The target is a lipoprotein.

Target sequence: MTQHLMTPVKVNAITAMAMAFALTCQAQTPEKSPEPSVDRMPVKDARVLMVMALQAPDGQAHGTLTGESADAISQRFKANTPISIDVTTDKRYRQPGCSRLKVTFWQDGVWLPGAQAPRKQSIEFGINYCLDGMPPKSLQ

Starting nanobody (VHH), numbered sequentially along the chain: QLQLVESGGGLVQAGGSMRLSCAASGTIITYLVGWHRQAPGKQRELVAKILFSLTDYDDSVKGRFTISRDNTKNTVYLQMNSLKVEDTAVYYCAAGSGYSSDYEYWGQGTQVTVSS

None of these binders has been made or assayed; all structures and binding effects are predictions.

## Round 1: L54->R and D102->E

Binder L54, in CDR2, rests against V103, F105, F125 and I127 on the target's strands, while binder D102, in CDR3, has no lasting contact. With arginine and glutamate in their places, the variant scores far below the starting design, which remains the template, the best design so far. No reliable pose emerges. Placing a charge in a hydrophobic patch is the likelier cause, although the edits are not separated.

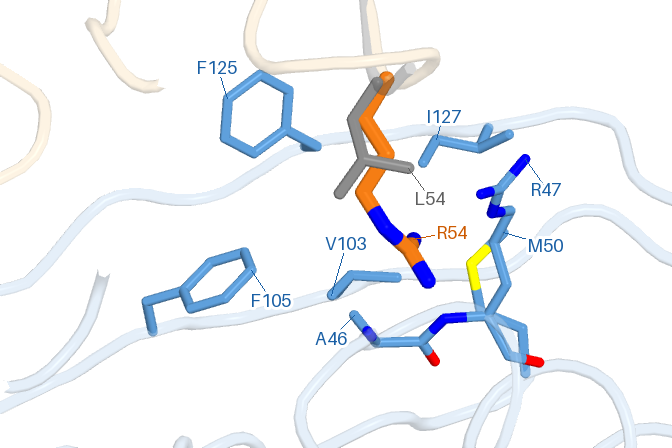
L54->R overlaid on the template's pose, with the old side chain gray, the new one orange, and target residues including V103, F105, F125 and I127 blue. These views use one predicted model apiece and draw its polar contacts as dashes; the text follows the consensus of the predictions, so the two can differ.

## Round 2: G98->A

Alanine adds a methyl group to CDR3 residue G98, which grazes target I123. Predicted binding is about the same, and the template keeps glycine. A98 brushes target I73, F77 and I123, while binder K49 loses its hydrogen bond to the target's E124 backbone. Such glancing contacts probably bury too little surface to matter.

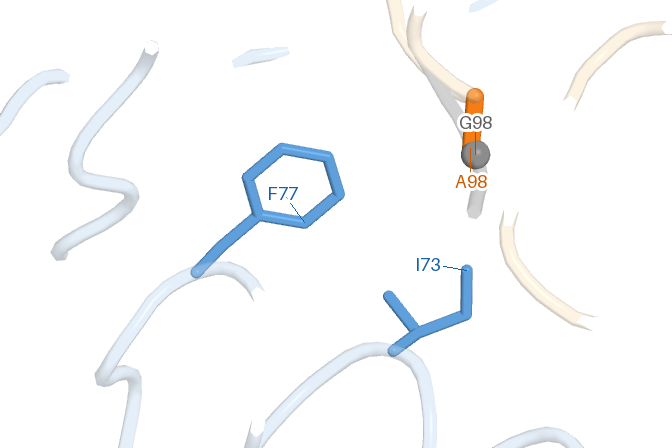
G98->A beside target I73 and F77.

## Round 3: L54->T and D56->R

Threonine replaces binder L54 on the hydrophobic strand patch, and arginine replaces D56, which touches target F125 and hydrogen-bonds to the G126 backbone. The variant is expected to be a much weaker binder and is dropped. Its placement on the target is uncertain. Threonine may cover the patch poorly, and the charge reversal may disrupt the neighboring polar contact; either could be responsible.

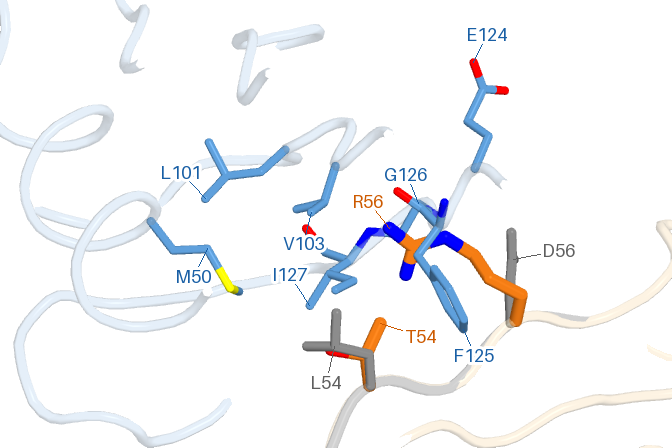
L54->T and D56->R overlaid on the template's pose, near target V103, F125, G126 and I127.

## Round 4: T30->F

In CDR1, T30 makes only marginal contact with target S69. Phenylalanine here is predicted to strengthen binding greatly, and the variant becomes the template. F30 lies against target I73, F105 and I123, bridging a helix and the strands, and burial of this nonpolar surface likely explains the gain. Nearby, binder L32 moves from target I123 to F125, and binder D56 gains a salt bridge to target R100, while binder K49 loses its hydrogen bond.

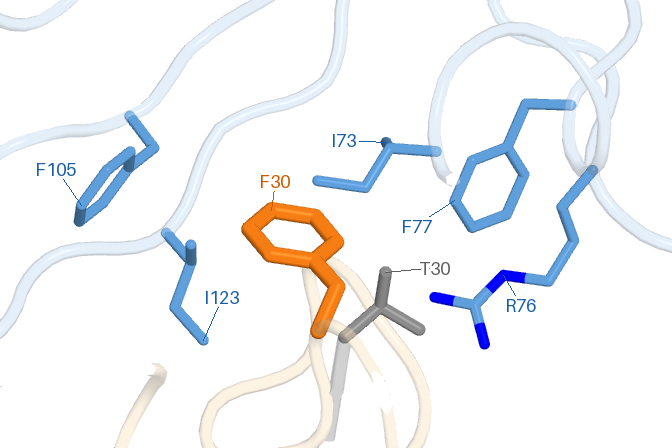
T30->F in the new pose, among target I73, R76, F77, F105 and I123.

## Round 5: Y99->T

Threonine replaces CDR3 residue Y99, which contacts target F77, W106, Q107, V110, Q121 and S122 and hydrogen-bonds to Q107. The variant scores about level with the template and is not adopted. T99 only skims target E124, but the pose shifts, bringing binder I29 onto target I73 and R76, and binder F30 onto target Q121. These CDR1 contacts may compensate, suggesting that even an extensively packed side chain can be dispensable.

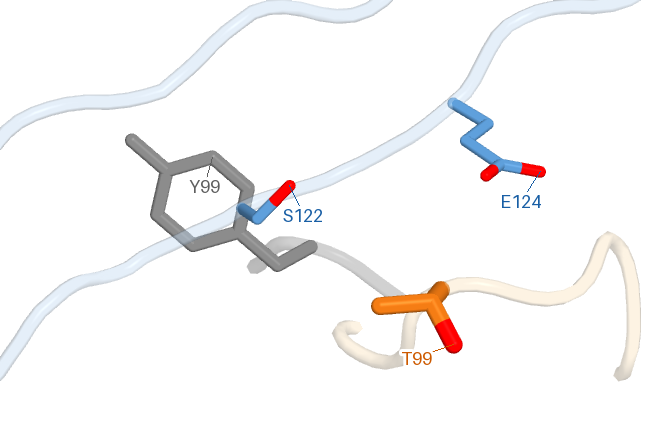
Y99->T in the new pose, with target S122 and E124.

## Round 6: L51->E

CDR2 residue L51 sits on target F105, I123 and F125. Changing it to glutamate is predicted to weaken binding sharply, so leucine stays. The complex cannot be modelled with confidence. A carboxylate here would presumably shed water without finding a polar partner among these side chains.

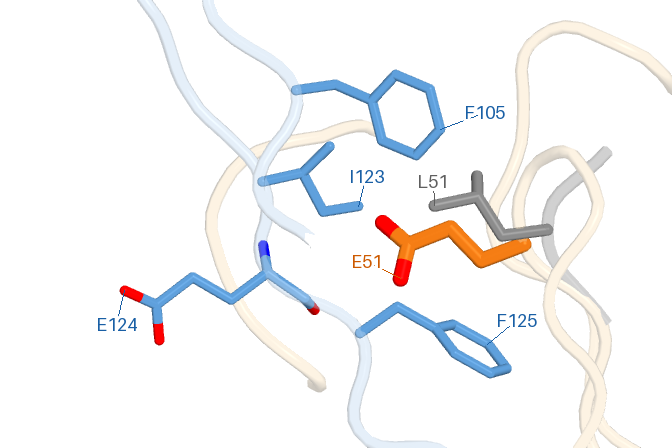
L51->E overlaid on the template's pose, with target F105, I123, E124 and F125.

## Round 7: T55->P and Y99->S

Proline replaces CDR2 residue T55, which lightly touches target F125 and I127, and serine replaces binder Y99, whose contacts include target F77 and Q107. The pair scores far below the template and is discarded. There is no dependable pose to inspect. Because position 99 tolerates threonine, suspicion falls on proline, which removes a backbone NH and could distort the segment carrying binder L54 and D56.

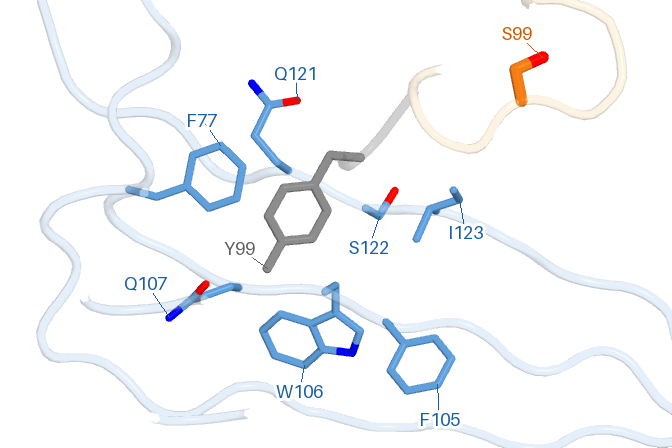
Y99->S overlaid on the template's pose, near target F77, W106, Q107 and Q121.

## Round 8: K49->V

Binder K49, in CDR2, lies along target F125. With valine there, the nanobody is expected to be a far weaker binder, and lysine is retained. No convincing bound arrangement results. Valine is hydrophobic, but its short, branched side chain may lack the reach of lysine, and it cannot donate a hydrogen bond.

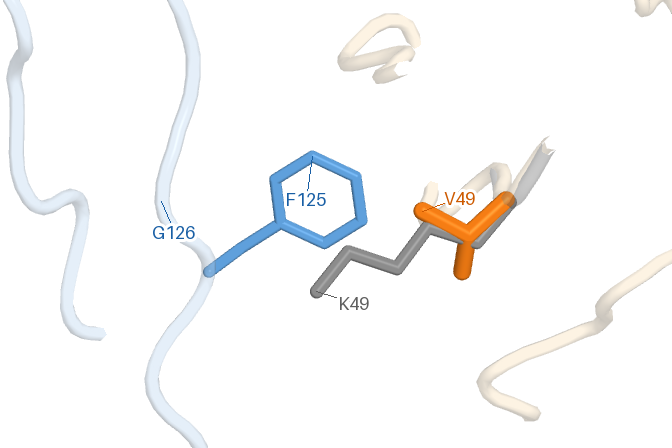
K49->V overlaid on the template's pose, beside target F125 and G126.

## Round 9: S100->T

Threonine replaces CDR3 residue S100, which just reaches target I123. Predicted binding is essentially unchanged, and the template stands. T100 makes no persistent contact, so its extra methyl group probably has little to act on.

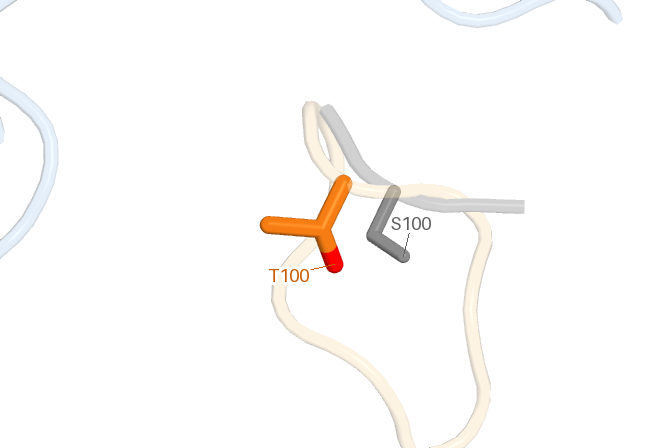
S100->T, with no target residue near enough to show.

## Round 10: F30->I and Y99->G

Isoleucine replaces binder F30, which contacts target I73, F105 and I123, while glycine removes the binder's Y99 ring from the surface around target F77 and Q107. The combination scores above the template, and both edits are carried forward. I30 meets target helix residues I73, R76 and F77, whereas G99 has no stable contact. Binder T27 and I29 gain contacts with target R76 and I73, respectively, and binder K49 hydrogen-bonds to the target's G126 backbone. A less bulky CDR3 may let CDR1 settle against the helix, but neither edit can be credited alone.

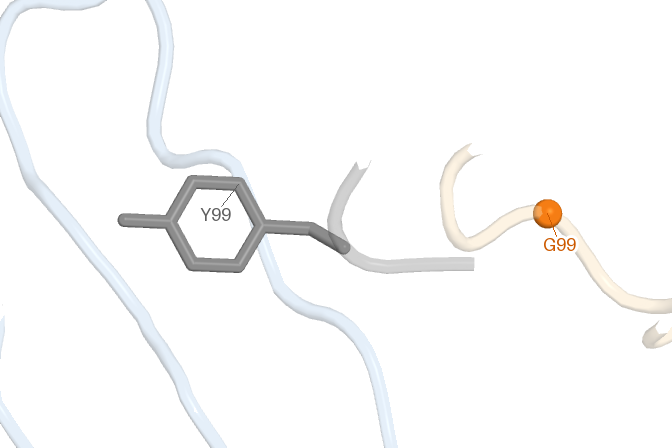
Y99->G in the new pose, with no target residue within drawing range.

## Round 11: I29->F

CDR1 residue I29 leans on target I73. Phenylalanine in its place is predicted to weaken binding and is not kept. F29 still touches target I73 and adds A72, so the contacts do not explain the decline.

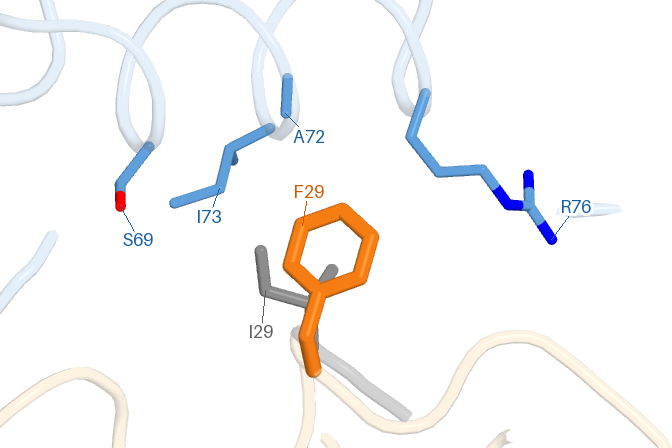
I29->F alongside target S69, A72, I73 and R76.

## Round 12: S97->T

Threonine replaces CDR3 residue S97, whose backbone hydrogen-bonds to target Q121. The two designs score about the same, and serine remains. T97 preserves the bond, as is plausible for a conservative edit where the main chain makes the contact.

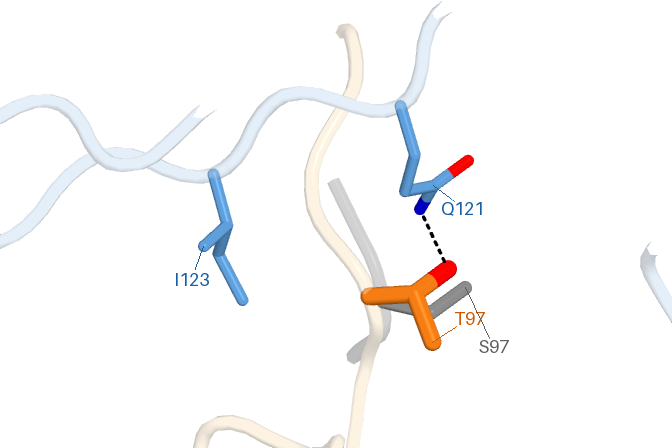
S97->T with target Q121 and I123.

## Round 13: L32->I and D56->M

Binder L32, in CDR1, contacts target F125, and binder D56 contacts both F125 and I127. Substituting isoleucine and methionine gives a variant that scores far below the template and is set aside. I32 touches target I123 as well as F125, while M56 retains only I127. Altered packing around F125 or loss of aspartate's polar group may contribute, though the modest contact changes leave the cause unclear.

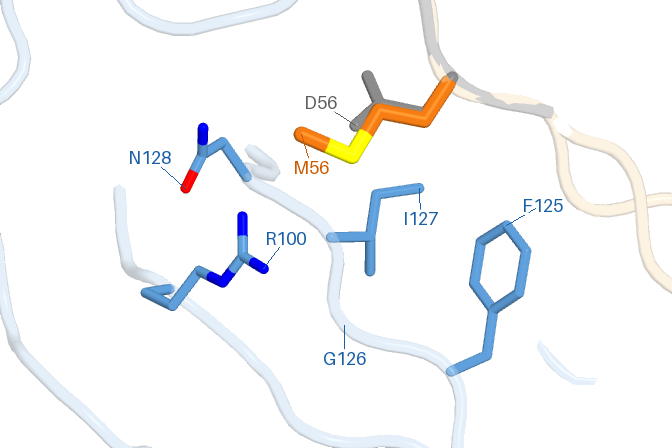
D56->M in the new pose, near target R100, F125, G126 and I127.

## Round 14: S53->R and G96->W

Arginine replaces CDR2 residue S53, which hydrogen-bonds to target D45, and tryptophan replaces CDR3 residue G96, which grazes target I123. Together they are predicted to weaken binding severely, and neither is retained. The pose shifts, with R53 close to target R47 and W96 against target V9. Repulsion between the arginines and the bulk of tryptophan are both plausible causes.

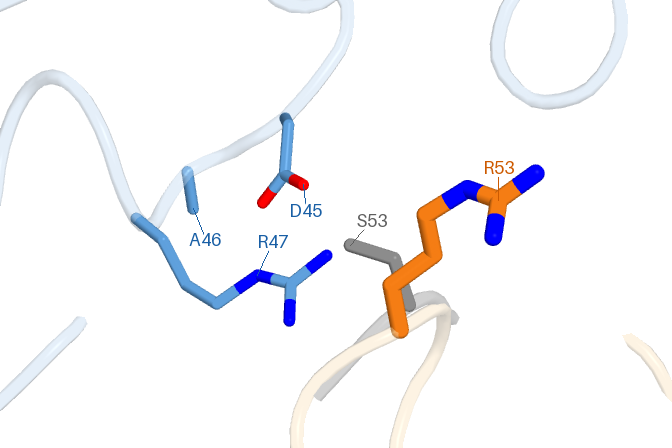
S53->R beside target D45, A46 and R47.

## Round 15: D56->F and S97->M

Binder D56, against target F125 and I127, becomes phenylalanine, and binder S97, bonded through its backbone to target Q121, becomes methionine. A much weaker binder is expected, leaving the template as it is. M97 keeps the bond and adds contact with target F77, but F56 touches only F125, and binder K49 loses its bond to target G126. Aspartate may help organize this polar edge: every variant replacing it fares poorly, although each carries a second edit.

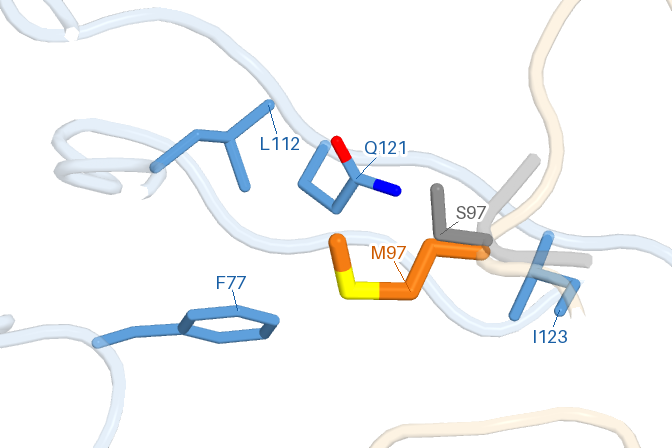
S97->M among target F77, L112, Q121 and I123.

## Round 16: F52->S and S97->R

Serine replaces CDR2 residue F52, which lies against target I73 and F105, and arginine replaces binder S97, the partner of target Q121. This variant scores below the template and is dropped. S52 retains only the F105 contact, while R97 forms a main-chain hydrogen bond with the target's E124 backbone instead. Lost aromatic coverage of I73 is a reasonable explanation, but the CDR3 change may also count.

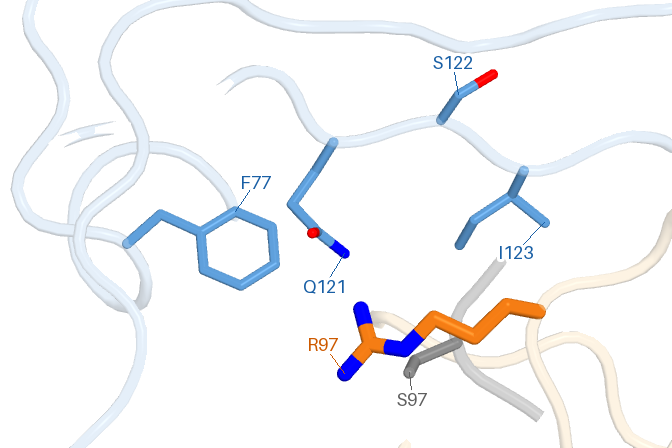
S97->R with target F77, Q121, S122 and I123.

## Round 17: I30->W and G96->S

Binder I30, on target I73, R76 and F77, becomes tryptophan, and binder G96, at the fringe of target I123, becomes serine. The result is expected to be a stronger binder and takes over as the template. W30 spans target F77, F105, W106, Q107, Q121 and I123, while S96 still only brushes I123. Binder T27 and I29 also reach target F77, although the hydrogen bonds from binder S53 and S97 disappear. The broad indole ring probably fills space between helix and strands, but its effect is not isolated from that of serine.

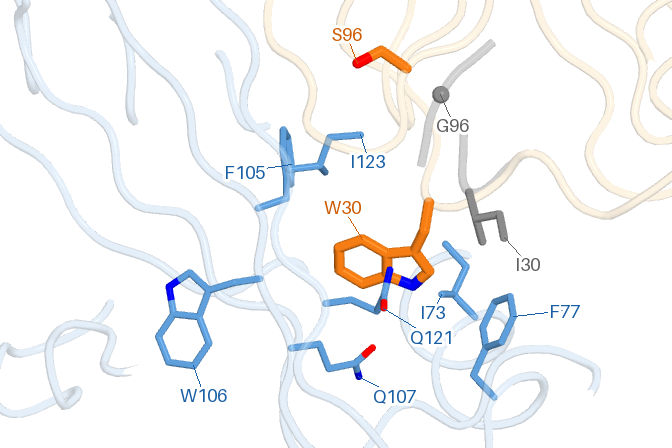
I30->W and G96->S near target F77, F105, W106, Q107, Q121 and I123.

## Round 18: L32->K and F52->E

Lysine replaces binder L32, on target F125, and glutamate replaces binder F52, on target I73 and F105. The edits are predicted to weaken binding greatly and are not adopted. K32 hydrogen-bonds to the target's E124 backbone and E52 to target S69, but the I73 contact is lost, as is a main-chain bond between binder G98 and target E124. The new bonds probably cannot repay the cost of holding charges against target F125 and F105.

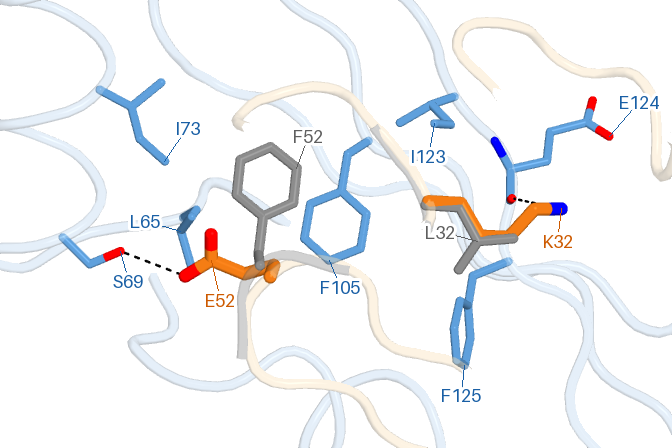
F52->E and L32->K near target S69, I73, F105, E124 and F125.

## The final design and what the target favors

The best design overall is the template from round 17. It differs from the starting nanobody by T30->W, G96->S and Y99->G, scores far above it, and has a confidently predicted interface.

Final sequence: QLQLVESGGGLVQAGGSMRLSCAASGTIIWYLVGWHRQAPGKQRELVAKILFSLTDYDDSVKGRFTISRDNTKNTVYLQMNSLKVEDTAVYYCAASSGGSSDYEYWGQGTQVTVSS

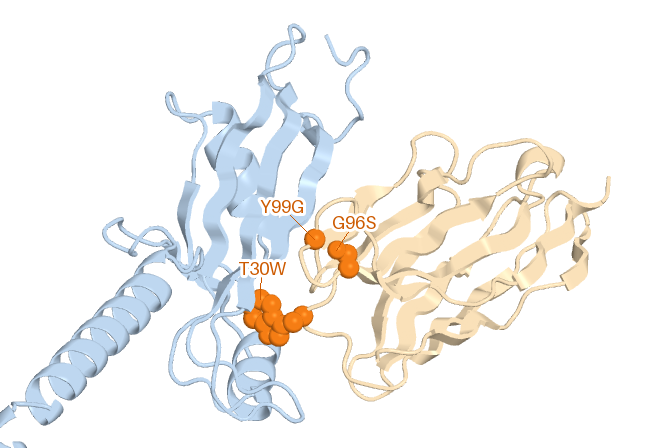
The whole final complex, with the target pale blue, the binder pale orange, and side chains that differ from the start as orange spheres.

The predictions favor hydrophobic coverage of the target's strand residues F105, I123 and F125 and the adjacent helix residues I73 and F77. Binder position 30 suits a sizable nonpolar side chain: phenylalanine gives the clearest single-edit gain, isoleucine is accommodated, and tryptophan appears in the best design. Binder L32, L51, F52 and L54 complete the nonpolar face, and isoleucine is preferred to phenylalanine at position 29.

Along the target's E124 to I127 strand, the predictions favor keeping binder K49, whose long side chain combines packing with a hydrogen bond, and probably D56. In the binder's CDR3, small residues suffice at positions 96 to 100, with G98 bonding through its backbone to target E124.

The predictions disfavor charge on the nonpolar face, most directly at binder position 51, and shortening K49 to valine. Paired edits also argue, less conclusively, against charges at binder positions 32, 52 and 54, small polar residues at 52 and 54, proline at 55, tryptophan at 96, and arginine at 53 near target R47.